# Antibody variants against a Bacteroidota nucleotidyltransferase domain-containing protein

The target was a nucleotidyltransferase domain-containing protein from Bacteroidota.

Target sequence: MRDLILDKKHIDALCQEHKVENLYLFGSVLSENYNDSSDIDILVKFSPMDLYDYFDNYLSLKDALSQYFGKEVDLVEVQALKNPILIQSINTNKYQIYGRKNPEILV

Starting Fv, with the heavy chain (HC) and light chain (LC) each numbered sequentially: VH: QITLKESGPTLVKPTQTLTLTCTFSGFSLDTVAVGISWIRQPPGKALEWLASIDMVDDKKYNPSLKSRLTVTKDTSKNQVVLTMTNMDPVDTATYYCARALMKTFYYWGQGTLVTVSS VL: DIQMTQSPSSLSTSVGDRVTITCRASQDITDKLAWYQQKPGKAPKLLIYDASTLRSGVASRFSGSGSGTDFTFTISSLQPEDVATYFCQQAIPYSLTFGQGTKLEIK

Co-folded model of the target and the binder:
């Protein structure tokens, strides 16, 4: 098993800079099958912001996380999840790394 | 090498508070996305999950025991502490700490037997 | 709480025999089920997670199957070192429960 190493303080700073409300790991990073070739799947919920700023903020966060981990990051927004089977899968297979506890984030 | 070890009293009187410490090495809750859990096993009986704590200090408790349990961590010491109030002879068990990934326990301490008797 | 019921409670069989143990959940747990081996005086050892995925380093004679509520654990050819008690565990968020165990002995 290979552990993903992260610095909690650095993650907190990135999340604060990018108006993140909640950040989660999901997917293969949370399994024994995680390896150097795996992408890192990250689920994000942003705090409210002007729609004009939204896309640039998303891209900036995605880039910052990819640079930090040295790997490609798949950054998935909570509101983009529509498939009930996928939502259920992520809800049973996610790990929170930033934000307040919010059990209703994926209903 | 990932290891965990439970420490604390082995004999407790009824009504007393039990405090157990899990000391672990080979990882830190500040840098690895895993959880530490407490699980007990009465002699000859099933395992029972008690409490869990993770990187963001999210704490989960067995609902049937929640009023008696507190779990805390000190990440600088690589320690997780379980407190269980109002001990009773039925609480006699081996107490384990374990490292979990996605609610599955990959690494276990050796366990410590706690006997509750007058 | 999700109740986990194992069958049989004990089993005595010969070296080389195929061993089958079942576990039933009181409600749908998808594939979020683990199997543990526990020898007397020792902590449990994880063998299988996600119903059918063998933990790295575990012998290939161990296998698991099932989804939903009904799960099966199999040892294809019993070895002397497999004498132990075997437990299932459901891994659905917010509720962690174990089966009562199956004690496996050699005749």

Every structure and binding outcome here came from prediction, and none was measured.

## 1. HC Val32Lys

HC Val32Lys was predicted to bind far worse than the starting design. In CDR-H1, the valine had rested against target Asp3. A lysine might look like a natural partner for that acid, but the variant could not be placed reliably on the target. Perhaps the long, charged side chain did not fit where the compact valine had. Valine stayed.

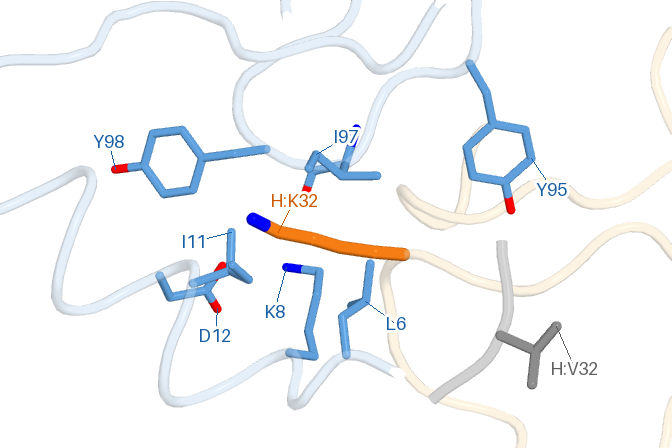
HC Val32Lys laid onto the earlier pose, with the old side chain gray, the new one orange, and target residues including Leu6, Lys8 and Tyr95 blue. In every panel, a dashed line is a polar contact in that particular model; some don't hold up in repeat predictions, and the text doesn't count them.

## 2. LC Arg55His

With LC Arg55His, predicted binding was stronger than for the starting design. The arginine in CDR-L2 had only grazed target Glu32, whereas histidine lay against it and formed a hydrogen bond. A shorter side chain in the right place seemed more useful than a positive charge that hardly engaged the acid. This variant became the best design so far.

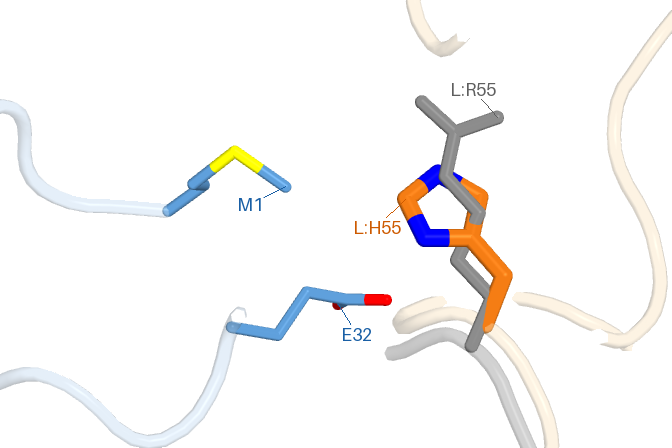
LC Arg55His with target Met1 and Glu32.

## 3. HC Val56Ser and HC Asp58Glu

The CDR-H2 pair HC Val56Ser and HC Asp58Glu came out behind the best design so far in the prediction. Valine had covered target Gln96, Ile97 and Tyr98, and serine exchanged that packing for a hydrogen bond to the Gln96 backbone. The glutamate still touched target Lys101 but lacked the aspartate's salt bridge, so keeping the charge did not keep the interaction. Either loss could have mattered, and neither mutation was retained.

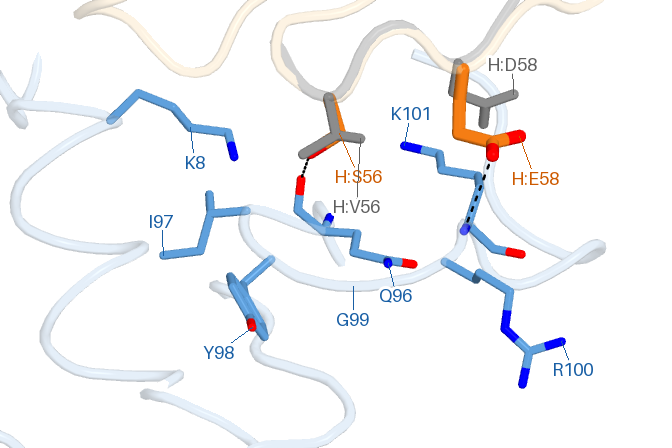
HC Val56Ser and HC Asp58Glu with target residues including Gln96, Ile97, Tyr98 and Lys101.

## 4. HC Lys60Gln and LC Tyr49His

Together, HC Lys60Gln and LC Tyr49His were predicted to strengthen binding. The CDR-H2 lysine had brushed target Lys101, while the neutral glutamine made no lasting target contact, possibly easing a repulsion. At framework position LC 49, histidine both hydrogen-bonded to target Glu32 and leaned on it, as tyrosine had. This comparison alone could not divide the credit. Both mutations were carried forward.

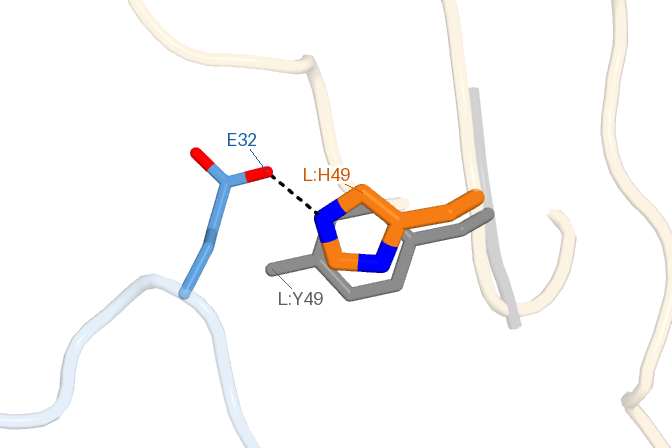
LC Tyr49His with target Glu32.

## 5. HC Ala33Leu and LC His49Tyr

Predicted binding was far weaker when HC Ala33Leu was combined with the reversion LC His49Tyr. The CDR-H1 alanine had touched only target Tyr95. Leucine also reached target Leu4 and Leu25 and made a main-chain hydrogen bond with Leu4. However, the backbones of HC Val34 and HC Met55 lost their hydrogen bonds to target Tyr95, and the methionine no longer lay against it.

The extra bulk may have disturbed the fit around that tyrosine. The LC reversion kept the same kinds of contact with target Glu32, but could also have contributed. Both mutations were dropped.

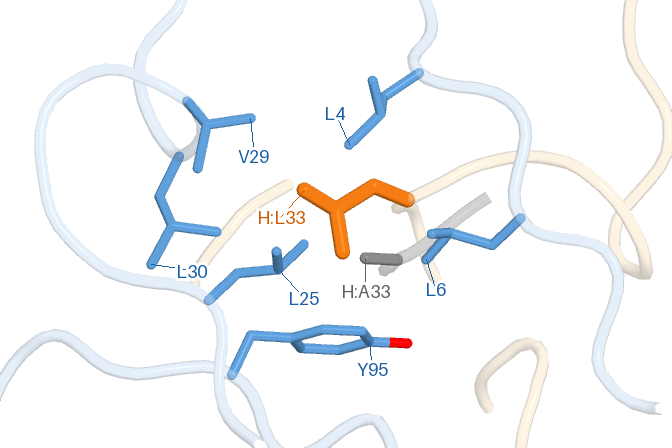
HC Ala33Leu with target residues including Leu4, Leu25 and Tyr95.

## 6. HC Gln60Lys

The reversion HC Gln60Lys left predicted binding about the same. Where glutamine had made no persistent contact, lysine put a positive charge near target Lys101, apparently at little cost. That pointed to LC Tyr49His as the likelier source of the gain in variant 4, although its contacts did not reveal why. The best design so far kept HC Gln60.

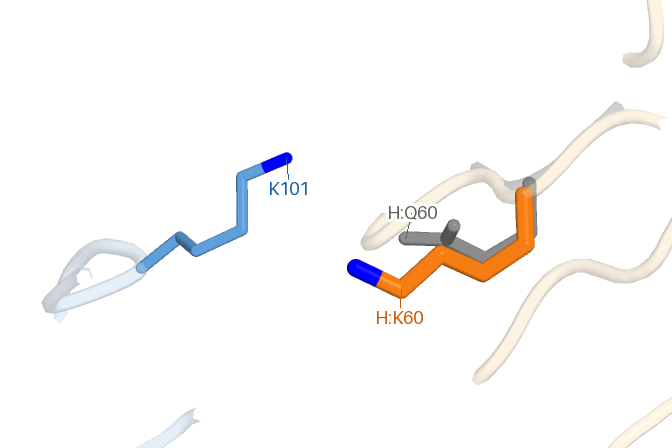
HC Gln60Lys with target Lys101.

## 7. LC His55Arg

LC His55Arg was predicted to weaken binding. The histidine's hydrogen bond and close fit with target Glu32 gave way to a glancing contact, and LC His49 also lost its packing against that glutamate. The two histidines thus appeared to hold it jointly, in an arrangement that arginine disturbed. Histidine was retained.

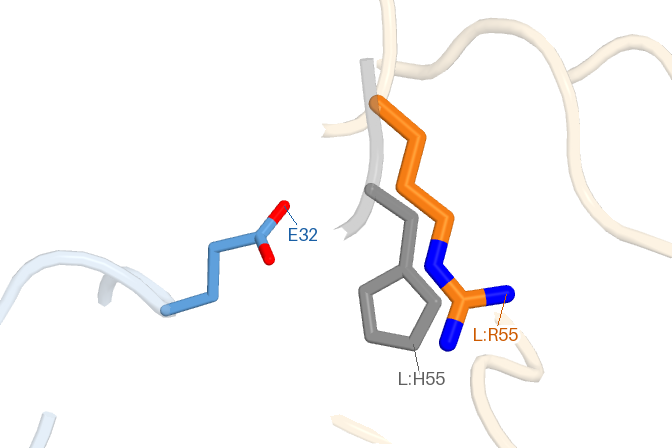
LC His55Arg with target Glu32.

## 8. HC Met55Phe

HC Met55Phe came out behind in the prediction. The CDR-H2 methionine had nestled among target Leu6, Lys8, Tyr95 and Ile97. Phenylalanine kept the other packing partners but lost Lys8, along with the backbone hydrogen bond to Tyr95.

The antibody also shifted, and CDR-H1 changed its main-chain pairing. Hydrogen bonds from HC Asp30 to target Lys8 and HC Thr31 to target Leu6 were replaced by bonds from HC Asp30 to target Leu6 and HC Val32 to target Leu4. A rigid ring probably could not follow the surface as flexible methionine did. The mutation was set aside.

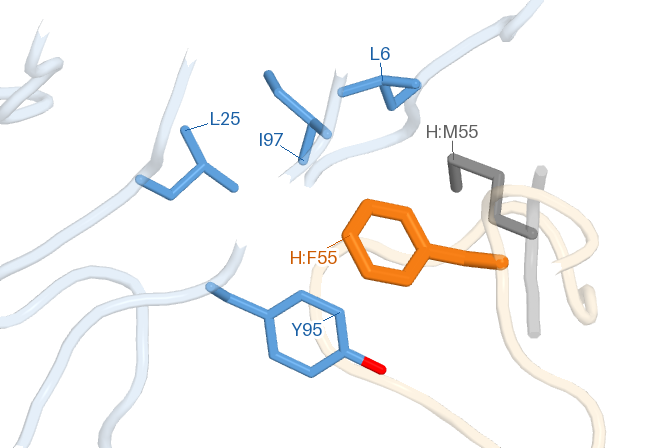
HC Met55Phe, with the old binder laid onto the new pose, and target Leu6, Leu25, Tyr95 and Ile97.

## 9. HC Arg99Phe

The HC Arg99Phe variant was predicted to bind far worse. This CDR-H3 arginine had formed a salt bridge with target Asp3, which an uncharged ring cannot supply. No dependable binding arrangement emerged, so the missing charge pair was a plausible cause, though poor fit of the ring was also possible. Arginine stayed.

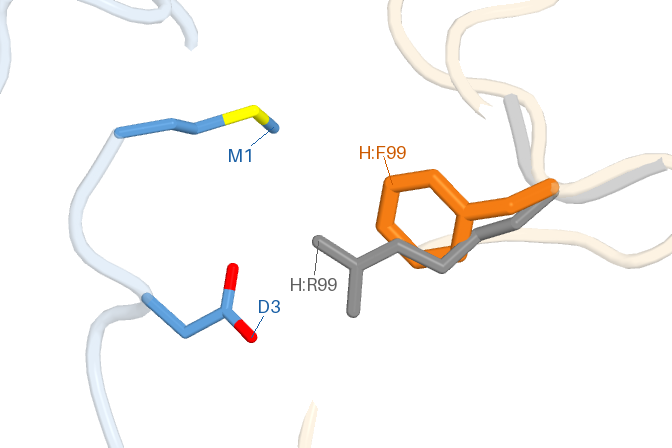
HC Arg99Phe laid onto the earlier pose, with target Met1 and Asp3.

## 10. LC Ser56Tyr

LC Ser56Tyr came out roughly level with the best design so far in the prediction. Both residues hydrogen-bonded to target Glu32 through the CDR-L2 backbone, which likely explained why a much larger side chain made so little difference. Serine was kept.

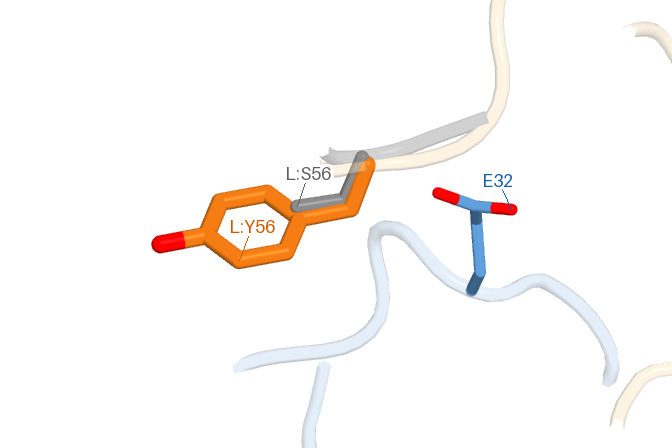
LC Ser56Tyr with target Glu32.

## 11. HC Gly35Ser

HC Gly35Ser was predicted to bind better. Glycine and serine each made only marginal contact with target Tyr95, so the contacts did not explain the gain. Serine allows less backbone freedom than glycine and might have steadied CDR-H1. The mutation joined the best design so far.

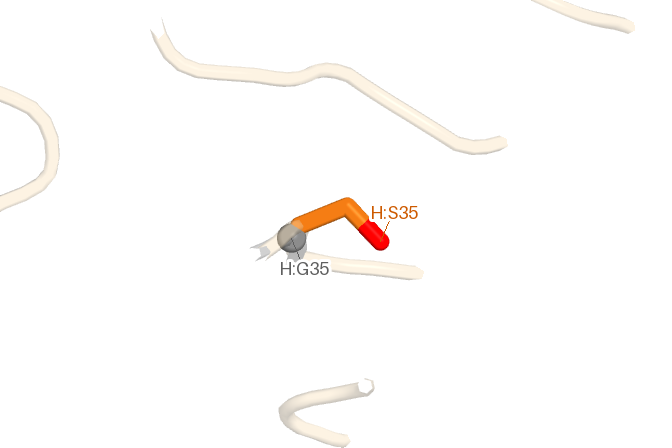
HC Gly35Ser, with no target residue near enough to be drawn.

## 12. HC Ala33Pro

Predicted binding was essentially unchanged by HC Ala33Pro. Proline preserved the alanine's contact with target Tyr95 and added target Leu4 and Leu25. Leucine had reached the same residues in variant 5, but here the neighboring hydrogen bonds survived. A compact side chain seemed to be tolerated, although the added contact brought no clear benefit. Alanine remained.

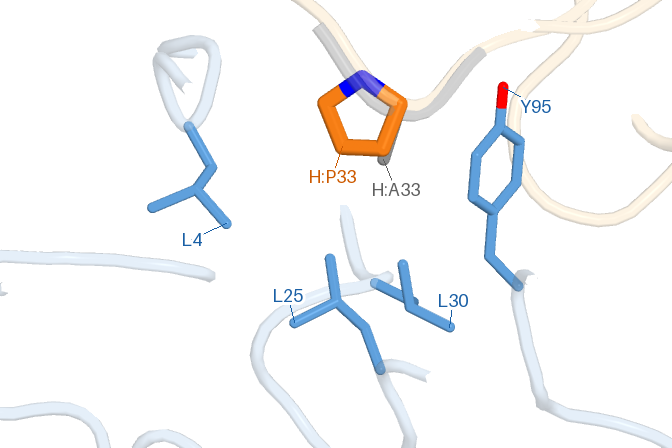
HC Ala33Pro with target Leu4, Leu25, Leu30 and Tyr95.

## 13. HC Asp58Gly and HC Arg99Ser

Combining HC Asp58Gly with HC Arg99Ser was predicted to weaken binding greatly. The original side chains had formed salt bridges with target Lys101 and Asp3, respectively, and without them the modelled complex was too uncertain to interpret. The result agreed with variants 3 and 9, but could not show which loss cost more. Neither mutation was kept.

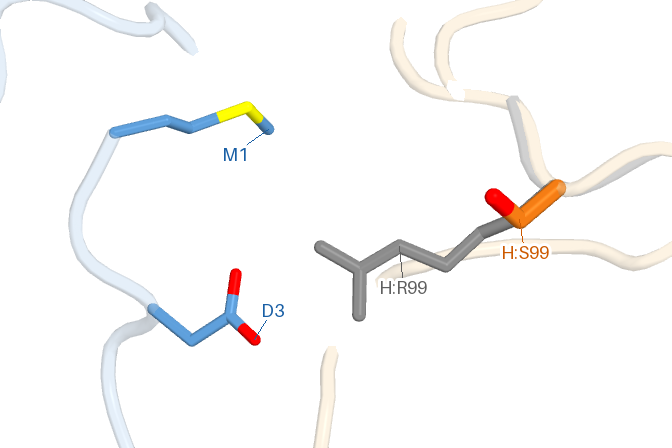
HC Arg99Ser laid onto the earlier pose, with target Met1 and Asp3.

## 14. LC His55Arg

LC His55Arg, now in a design carrying HC Ser35, again came out behind in the prediction. Arginine lacked the histidine's hydrogen bond and scarcely reached target Glu32, and LC His49 once more lost its packing there. The preference for histidine held in both backgrounds, so it stayed.

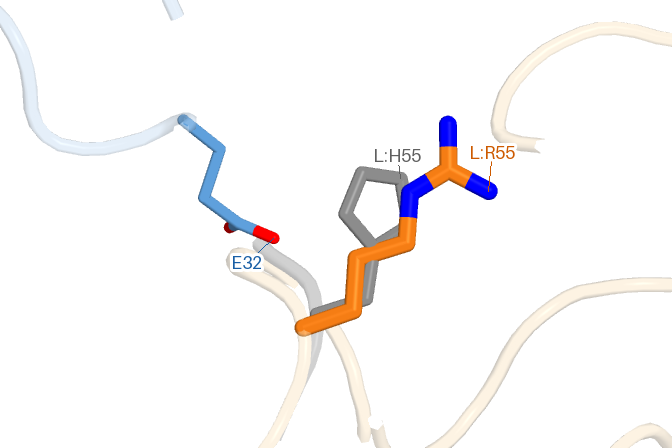
LC His55Arg shown with target Glu32.

## 15. HC Thr31Asp and HC Ala33Phe

With HC Thr31Asp and HC Ala33Phe, predicted binding was much weaker. Aspartate preserved the threonine's main-chain hydrogen bond with target Leu6. Phenylalanine extended beyond target Tyr95 to Leu4, Leu6, Leu25, Val29 and Leu30. HC Asp54 also gained a hydrogen bond to target Tyr95, and HC Val56 met target Lys8.

In exchange, HC Asp30 and HC Val34 lost their backbone hydrogen bonds to target Lys8 and Tyr95, respectively, and HC Met55 came away from Lys8. As in variant 5, bulk at HC 33 may have displaced its neighbors, but a cost from the new aspartate could not be excluded. Both mutations were discarded.

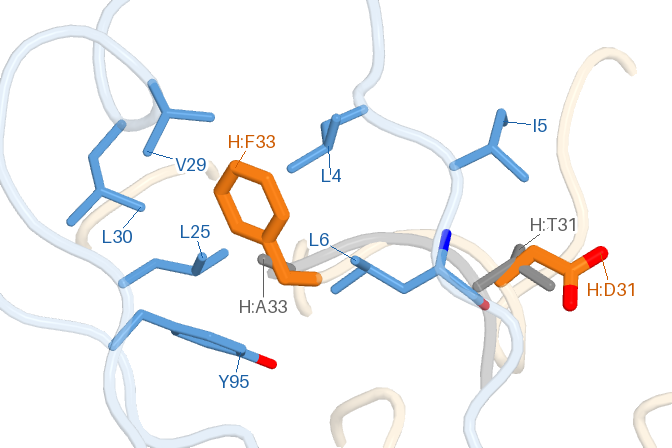
HC Thr31Asp and HC Ala33Phe with target residues including Leu4, Leu6, Leu25 and Tyr95.

## The overall best design and what the predictions favored

The best design was variant 11, carrying HC Gly35Ser, HC Lys60Gln, LC Tyr49His and LC Arg55His. It was predicted to bind far better than the start, and its interface was modelled with confidence.

Final sequences: VH: QITLKESGPTLVKPTQTLTLTCTFSGFSLDTVAVSISWIRQPPGKALEWLASIDMVDDKQYNPSLKSRLTVTKDTSKNQVVLTMTNMDPVDTATYYCARALMKTFYYWGQGTLVTVSS VL: DIQMTQSPSSLSTSVGDRVTITCRASQDITDKLAWYQQKPGKAPKLLIHDASTLHSGVASRFSGSGSGTDFTFTISSLQPEDVATYFCQQAIPYSLTFGQGTKLEIK

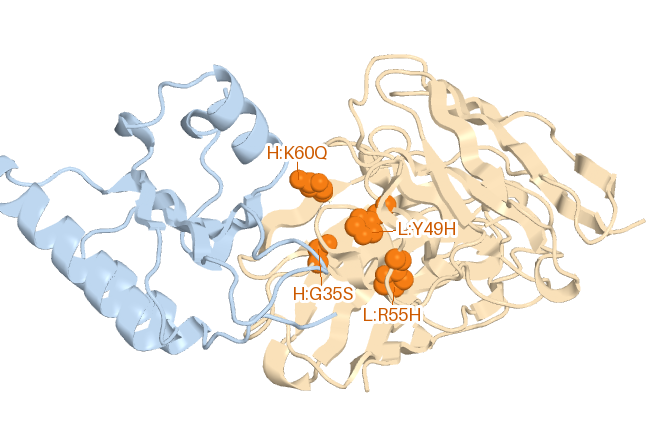
The whole final complex, with the target pale blue, the binder pale orange and the side chains that differ from the start as orange spheres.

The predictions favored well-placed partners for the target's charged residues: HC Arg99 for Asp3, histidine at LC 55 and probably LC 49 for Glu32, and HC Asp58 for Lys101. Evidence for the aspartate came only from paired mutations.

Around target Leu6, Lys8 and Tyr95, they favored preserving the backbone hydrogen bonds of CDR-H1 and CDR-H2. That went with valine at HC 32, compact alanine or proline at HC 33, flexible methionine at HC 55 and, less certainly, nonpolar valine at HC 56. Serine was preferred over glycine at HC 35, while HC 60 and LC 56 tolerated the alternatives tried.

The changes to avoid, by these predictions, were lysine at HC 32, phenylalanine at HC 55, arginine at LC 55, loss of HC Arg99 and probably large side chains at HC 33. Variants that gained hydrophobic contact while giving up existing backbone hydrogen bonds were predicted to bind worse.